A nanobody against an anti-sigma factor antagonist

We start with a nanobody of 124 residues that lies against a largely helical face of its target, an anti-sigma factor antagonist from Acetobacteraceae.

The target sequence is: MDIKVNIRPEGTEVSLSGKLTFAAHAAFRTVVTEHVDRPGGQAVTLDLGGIEYIDSAGLGMLLLAREAAQKHGRAVILRGARAQVARILSVSKFDLLFGIRP

The starting nanobody is: QVQLQQSGGGLVQAGGSLRLSCAASGRGYIIYQMGWFRQAPGKEREFVGGIDLGSGSITYADSVRGRFTISRDDAKATVYLQMNSLKPEDTAVYYCATLASRRNAGIVPYKFIWGQGTQVTVSS

Co-folded model of the target and the binder:
């Protein structure tokens, strides 16, 4: 899994590509620690447009990011989810926990 | 709450073997996946291997494939990491990890839980 971080005036954008699975957890946790679990006041956007596949571990990683952001009053927006990823987010009712954007 | 008890580890010569254990305990949880990560001095924590407890599917990092083997004992709620043909590069703190959730309806709150860590040192 590849991760790119873009810091913009409107907030932090984290672009993810590949598979959001158990094996990706350590790399994802590092990004959360460095760019999400910090004061800054601005929203965090997780761009899932490059994610081909998500499993239960992947959902847990998104919840990790949400928990980290909430410590600092930051909202988490999930953007660009497609196909299997979009369906899993819907079935799991993640729209109750996250901002969901096309 | 889920608790992870790690055991095993220690000092071994290159070419030797060790077996790590990770026992999960706690009521009211479903455990979906278990596995190991490791952190060598000056490096980030990296994936070693994991098992999906539902399907039985096992995944290994390329650096350990063929040398490390994951197995399970469901009666003891324990997963094992058999480490063979150990190299000095395998020296690290090894962390057991699990993906779990509570047995509740509605939104499933998945949690990723770490063990306390076990030192593995491979001398040349």
């Amino acid at each position: 899994m590849d991760i790119k971080v873009n810091i913009r005036p409107e907030g932090t954008e984290v672009s993810l590509s590949g598979k959001l699975t158990f094996a990706a957890h350590a790399a994802f946790r590092t990004v959360v620690t460095e760019h999400v679990d910090r004061p800054g006041g601005q929203a965090v956007t997780l761009d899932l447009g490059g994610i081909e596949y998500i499993d239960s571990a992947g959902l847990g990683m998104l919840l990790l990011a949400r928990e980290a952001a909430q410590k600092h009053g930051r909202a988490v927006i999930l953007r660009g989810a497609r196909a299997q990823v979009a369906r899993i987010l819907s079935v799991s009712k993640f729209d109750l926990l996250f901002g969901i954007r096309p | 709450q889920v608790q992870l008890q790690q055991s095993g580890g220690g000092l071994v010569q290159a070419g030797g073997s060790l077996r790590l254990s990770c026992a999960a305990s706690g009521r009211g949880y479903i455990i979906y996946q278990m596995g190991w990560f490791r952190q060598a001095p000056g490096k980030e924590r990296e994936f070693v291997g994991g098992i999906d407890l539902g399907s039985g599917s096992i995944t290994y990092a390329d650096s350990v494939r063929g040398r490390f083997t994951i197995s399970r004992d469901d009666a003891k709620a324990t997963v094992y990491l058999q480490m063979n043909s150990l190299k000095p590069e395998d020296t690290a703190v090894y962390y057991c990890a699990t993906l779990a959730s509570r047995r509740n309806a509605g939104i499933v709150p998945y949690k990723f839980i770490w063990g306390q860590g076990t030192q593995v040192t491979v001398s040349s």

All structures here are computed, and the effect of each mutation is inferred from those predictions, with nothing measured. Residues are numbered sequentially along each chain, without an antibody numbering scheme.

The nanobody uses both its loops and its framework. Its Q33 in CDR1, F112 in CDR3, and framework residues F37 and F47 gather around the target's F22, while its F37, F112 and W114 meet the target's H25. Elsewhere in CDR3, L99 rests on target S56 and A57, Y110 on target S56, L59 and L63, and I107 on target L96 and L97. The nanobody's E44 lies near a like charge, the target's E34. We compare each mutant with the reference, meaning the best design so far.

The first mutant is Q33E, and the modelled interaction stays about the same. The glutamine lies against target F22, whereas with glutamate the model settles on no reliable arrangement, so we have no new contacts to compare. The starting design remains the reference.

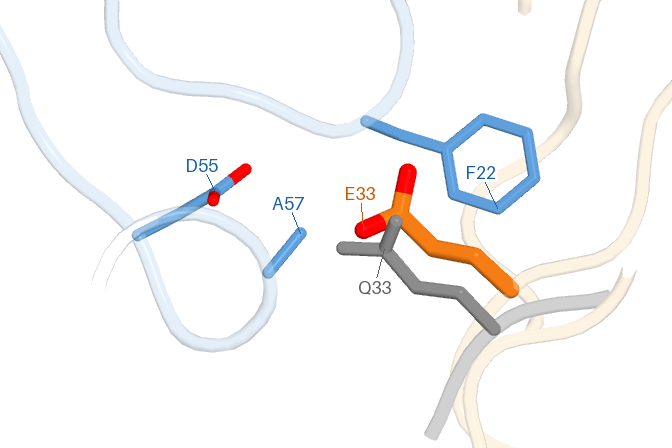
Q33E is shown near target F22, D55 and A57, with the old side chain in gray, the new one in orange and target residues in blue. Throughout, dashed lines are the polar contacts of just the one model drawn; the description keeps to bonds found in a majority of the models.

V108A, in CDR3, makes the nanobody more likely to bind, by the model. Valine only grazes target L63, while alanine lightly touches target L63, S92 and F94. A smaller side chain may let the loop settle closer to this mostly hydrophobic patch. We carry V108A forward in the reference.

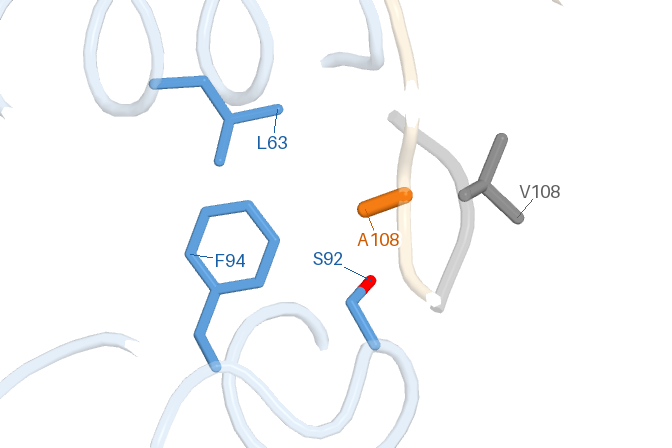
V108A is shown with target L63, S92 and F94.

On this background we try Q33E again, and the modelled interaction gets weaker. In the new reference, the glutamine makes hydrogen bonds to target D55 and S56 as well as touching F22. The mutant cannot be placed with confidence, but glutamate would lose the amide's hydrogen bond donor and bring a negative charge near an aspartate, a plausible cost.

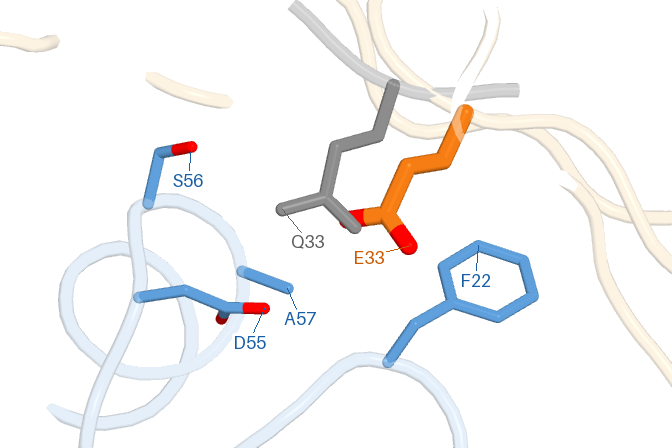
Q33E appears beside target F22, D55, S56 and A57.

With P109R, the predicted interaction becomes far weaker. This CDR3 proline has no consistent contact with the target, and the mutant has no dependable pose, so contacts do not explain the loss. Proline restricts the backbone and may help shape the loop.

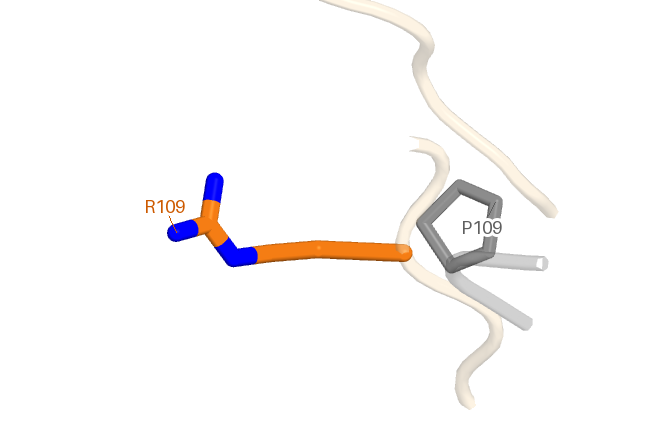
P109R is laid onto the earlier design's pose, with no target residue close enough to draw.

Y32S, in CDR1, leaves the design less likely to bind, by the model. Tyrosine and serine both just brush target S56. Elsewhere, though, nanobody F37 loses its packing with target H25, I107 with target L96, and Y110 with target S56. The ring may therefore help set how the whole nanobody sits.

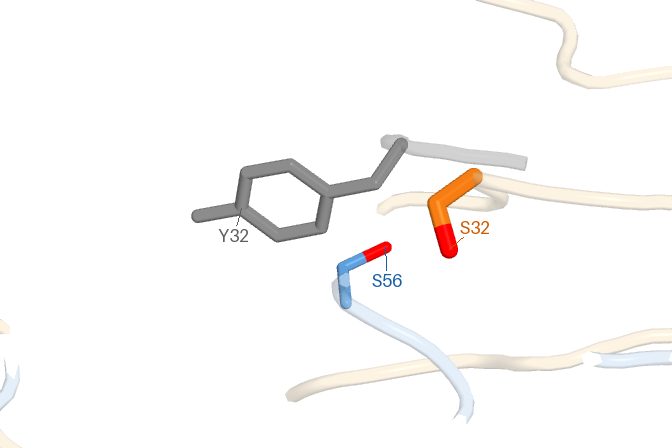
Y32S is shown next to target S56.

Next is A105G in CDR3, which weakens the modelled interaction. Neither residue keeps in touch with the target, so the contacts offer no explanation. One possibility is that glycine makes the loop too flexible.

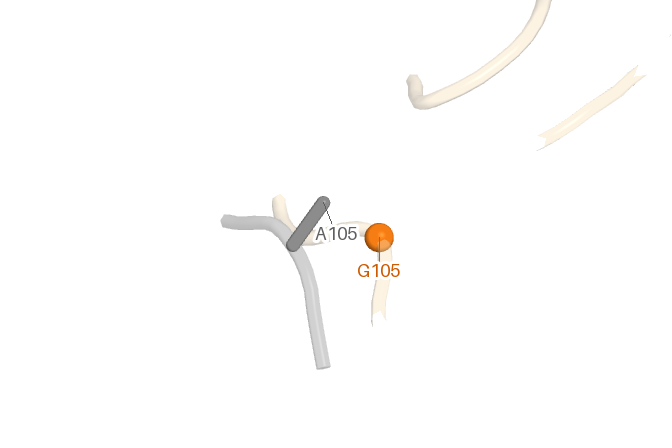
A105G is shown with no target residue near enough to draw.

G35R makes binding far less likely, by the model. This CDR1 glycine sits just within reach of target F22, and the arginine mutant yields no trustworthy complex. There is probably no room for a long, charged side chain so near that ring.

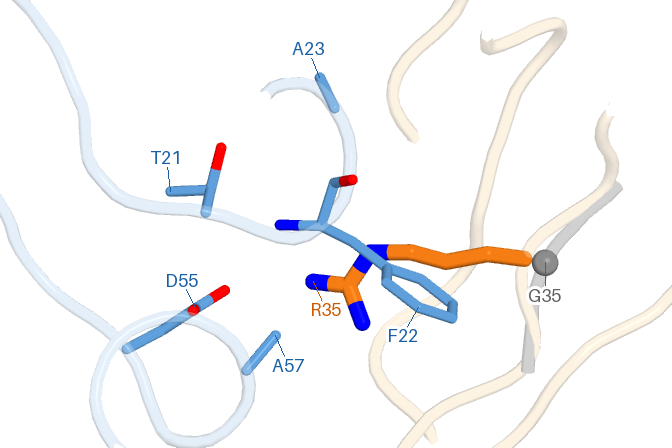
G35R is laid onto the earlier design's pose, near target T21, F22, A23, D55 and A57.

When we make Y110N, the modelled interaction gets much weaker. The tyrosine spans target S56, L59 and L63, and without it the model cannot place the nanobody reliably. Asparagine is short and polar, and presumably cannot cover the leucines as a ring does.

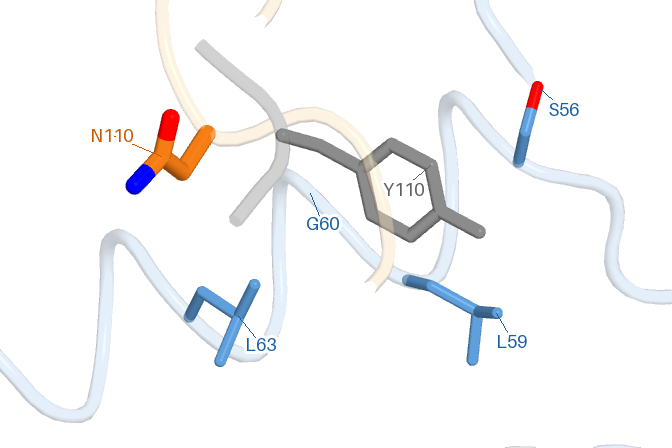
Y110N is shown among target S56, L59, G60 and L63.

The F112H mutant is far less likely to bind, by the model. In the reference, the phenylalanine nestles among target F22, H25, A57, G60 and M61; with histidine, the pose is uncertain. That largely nonpolar site appears to suit a hydrophobic ring better than a smaller, more polar one.

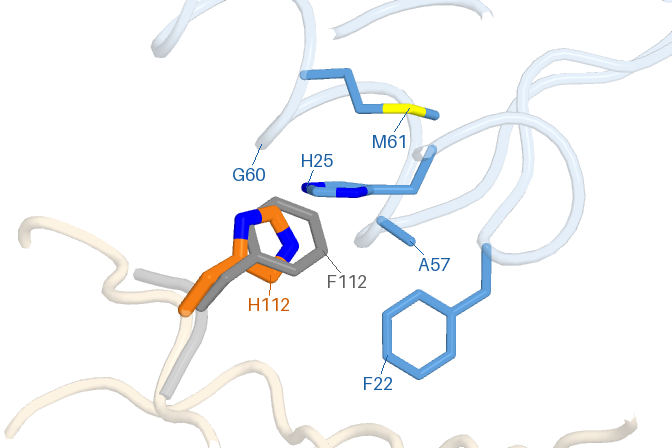
F112H is laid onto the earlier design's pose, among target F22, H25, A57, G60 and M61.

A97S, at the base of CDR3, greatly weakens the predicted interaction. The alanine makes only glancing contact with target F22, and the serine mutant has no settled placement. The added hydroxyl may be costly in a nonpolar spot, although so light a contact hardly accounts for the size of the effect.

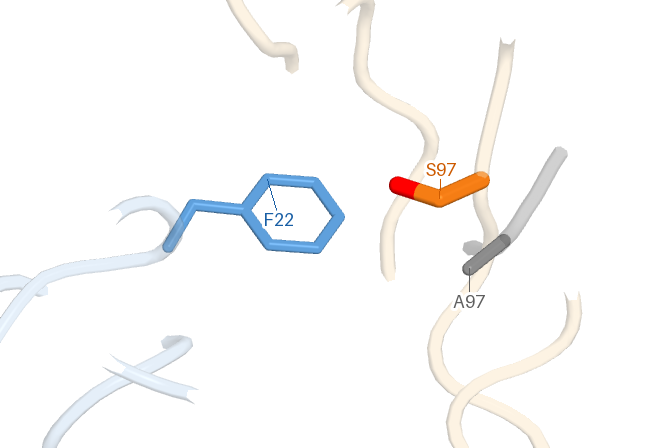
A97S is shown beside target F22.

With L99V, the modelled interaction gets much stronger. Valine keeps the leucine's contacts with target S56 and A57 and adds target F22. Nanobody Y32 now rests properly against target S56, and I107 gains target K93 and F94. The shorter, beta-branched side chain seems to allow a closer fit across the interface. The reference becomes V108A+L99V.

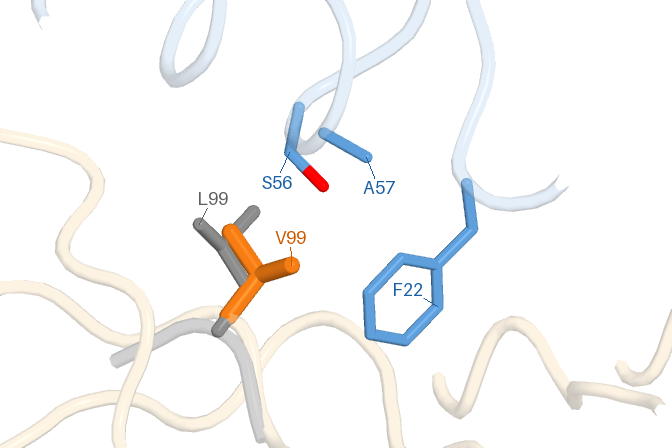
L99V is shown with target F22, S56 and A57.

Against that reference, Y110F is less likely to bind, by the model. The ring still lies on target S56, L59 and L63, but nanobody I107 loses target K93 and F94. Since only a hydroxyl has gone, that group may help position the loop, though we have no specific hydrogen bond to point to.

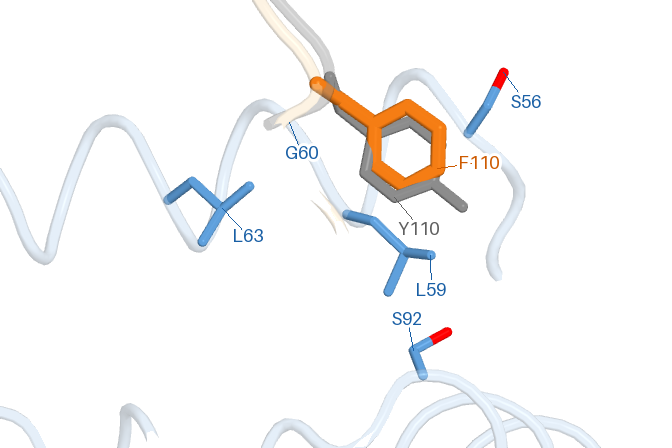
Y110F appears with target S56, L59, G60, L63 and S92.

A97P gives a weaker modelled interaction. Proline presses on target F22 more fully than alanine does, so the direct contact does not explain the loss. Proline also removes a backbone hydrogen bond donor and may strain the strand leading into CDR3.

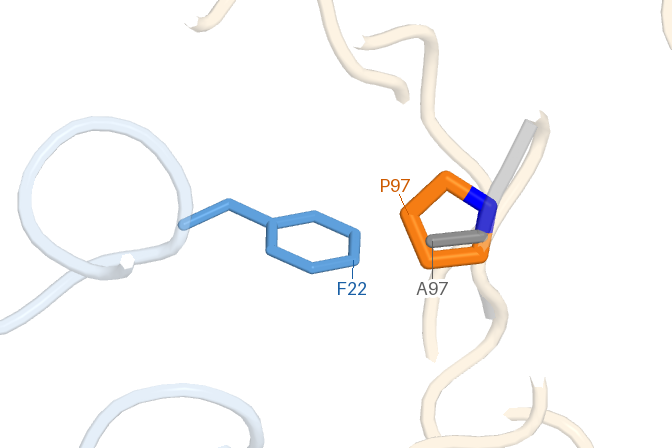
A97P is shown next to target F22.

For Y32D, the model makes binding far less likely. Aspartate keeps the tyrosine's contact with target S56, yet nanobody I107 comes away from target K93 and F94. As with serine here, losing the ring accompanies losses elsewhere. A negative charge in the neighbourhood of target D55 might add to the cost.

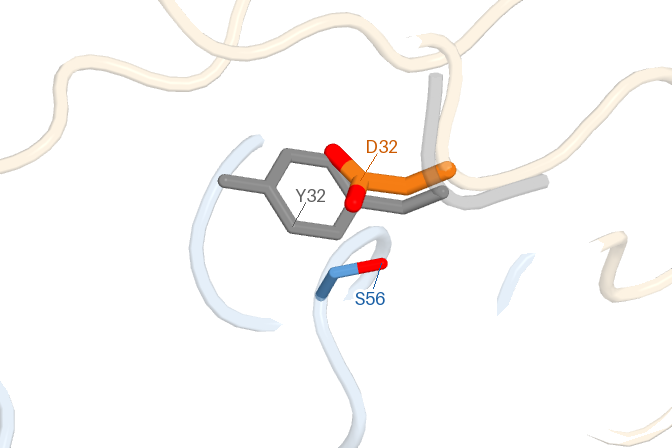
Y32D is shown beside target S56.

I107E leaves the predicted interaction essentially unchanged. Isoleucine lies against target K93, F94, L96 and L97, while glutamate makes no lasting contact, and nanobody P109 picks up target L63. That new contact may compensate, or the isoleucine's contacts may matter less than they appear to. The reference keeps I107.

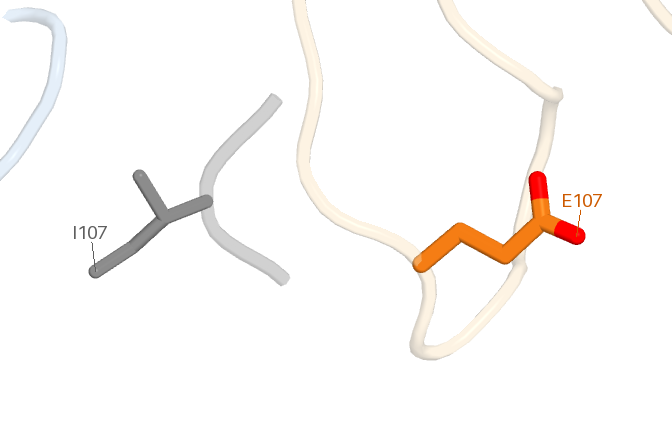
I107E is shown with the old binder laid onto the new pose and no target residue close enough to draw.

V99Y makes the modelled interaction far weaker. Valine fits against target F22, S56 and A57, whereas tyrosine gives no convincing pose. Taken with the preference for valine over leucine, this suggests a tight space that a large ring would overfill.

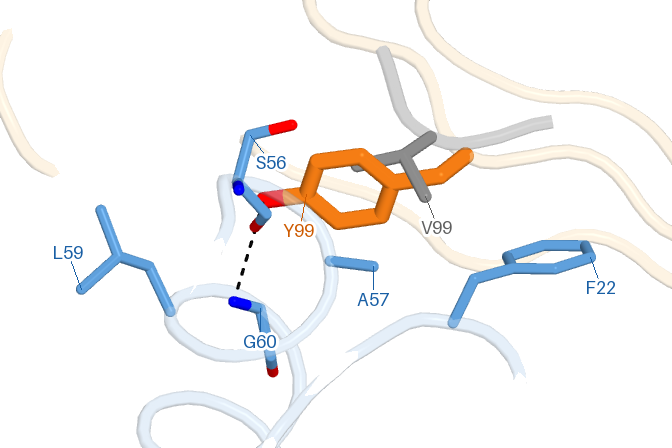
V99Y is shown among target F22, S56, A57, L59 and G60.

The Y110V mutant is much less likely to bind, by the model. Valine gives up the tyrosine's contacts with target S56, L59 and L63 and rests only on G60, while nanobody I107 loses target K93. It is hydrophobic but apparently too short to span this surface.

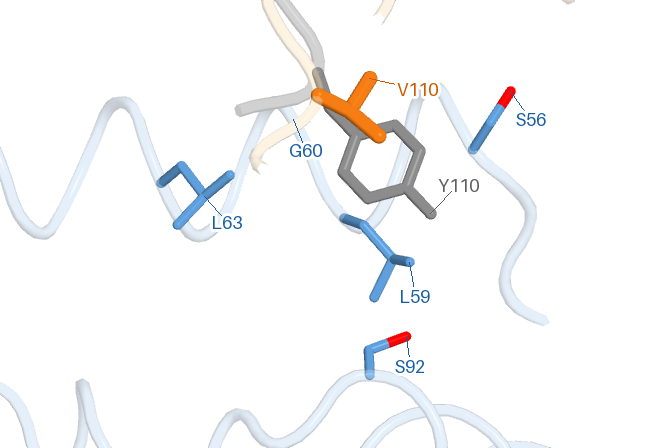
Y110V appears beside target S56, L59, G60, L63 and S92.

We return to Y110N, now with L99V present, and the modelled interaction again weakens sharply. The tyrosine's hold on target S56, L59 and L63 gives way to a complex the model cannot define. The improved fit at position 99 evidently does not make up for a short polar residue here.

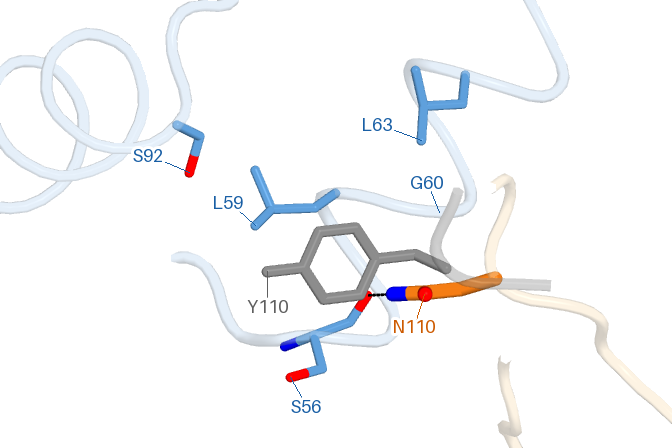
Y110N is shown with target S56, L59, G60, L63 and S92.

With Y110I, the nanobody is less likely to bind, by the model. Isoleucine keeps target L59 and adds G60, but loses S56 and L63. Packing against target F94 passes from nanobody I107 to A108. Isoleucine seems to replace part of the ring's nonpolar surface, which would fit a milder loss than with valine or asparagine.

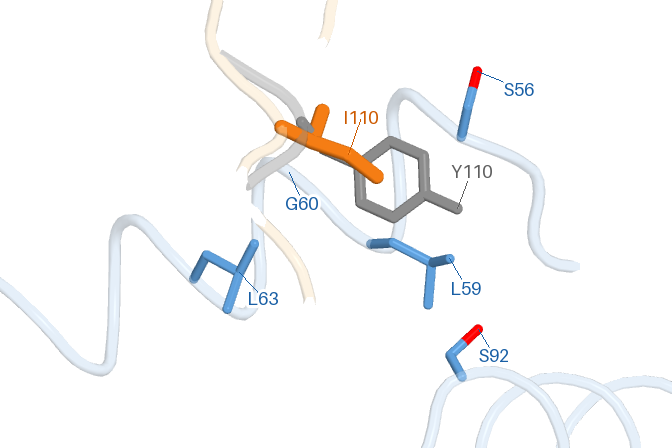
Y110I is shown near target S56, L59, G60, L63 and S92.

The best design overall is V108A+L99V. By the model it is far more likely to bind than the start, and its interface is predicted with moderate confidence.

Its sequence is: QVQLQQSGGGLVQAGGSLRLSCAASGRGYIIYQMGWFRQAPGKEREFVGGIDLGSGSITYADSVRGRFTISRDDAKATVYLQMNSLKPEDTAVYYCATVASRRNAGIAPYKFIWGQGTQVTVSS

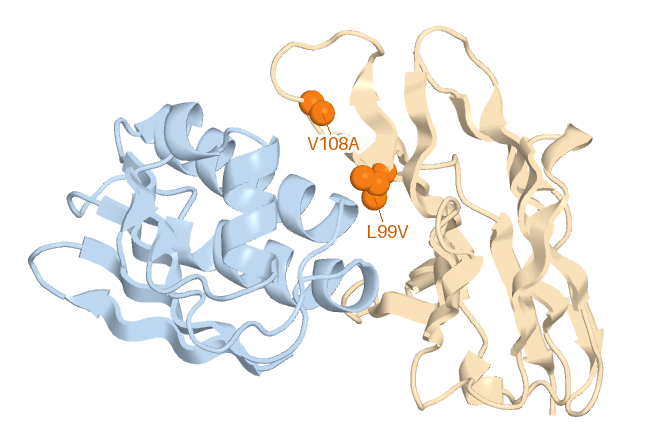
The final complex is shown with the target in pale blue, the nanobody in pale orange, and the side chains changed by V108A+L99V as orange spheres.

So what does this target want from a binder? The predictions favor a mostly hydrophobic enclosure around its F22 and H25, built from the nanobody's aromatic F37, F47, F112 and W114 and a compact valine at 99, although those framework rings are untested here. They favor tyrosine at nanobody position 110 to span target S56, L59 and L63, tyrosine at 32, and a neutral glutamine at 33 to hydrogen bond with target D55 and S56. Small residues suit the nanobody's lightly touching positions, with glycine at 35 and alanine at 97 and 108. Its P109 and A105 are worth keeping, perhaps for loop shape, while position 107 tolerates glutamate despite the contacts lost.

The predictions argue against bulk at nanobody positions 35 and 99, negative charge at 32 and 33, serine or proline at 97, histidine at 112, and giving up the ring, or even the hydroxyl, at 110.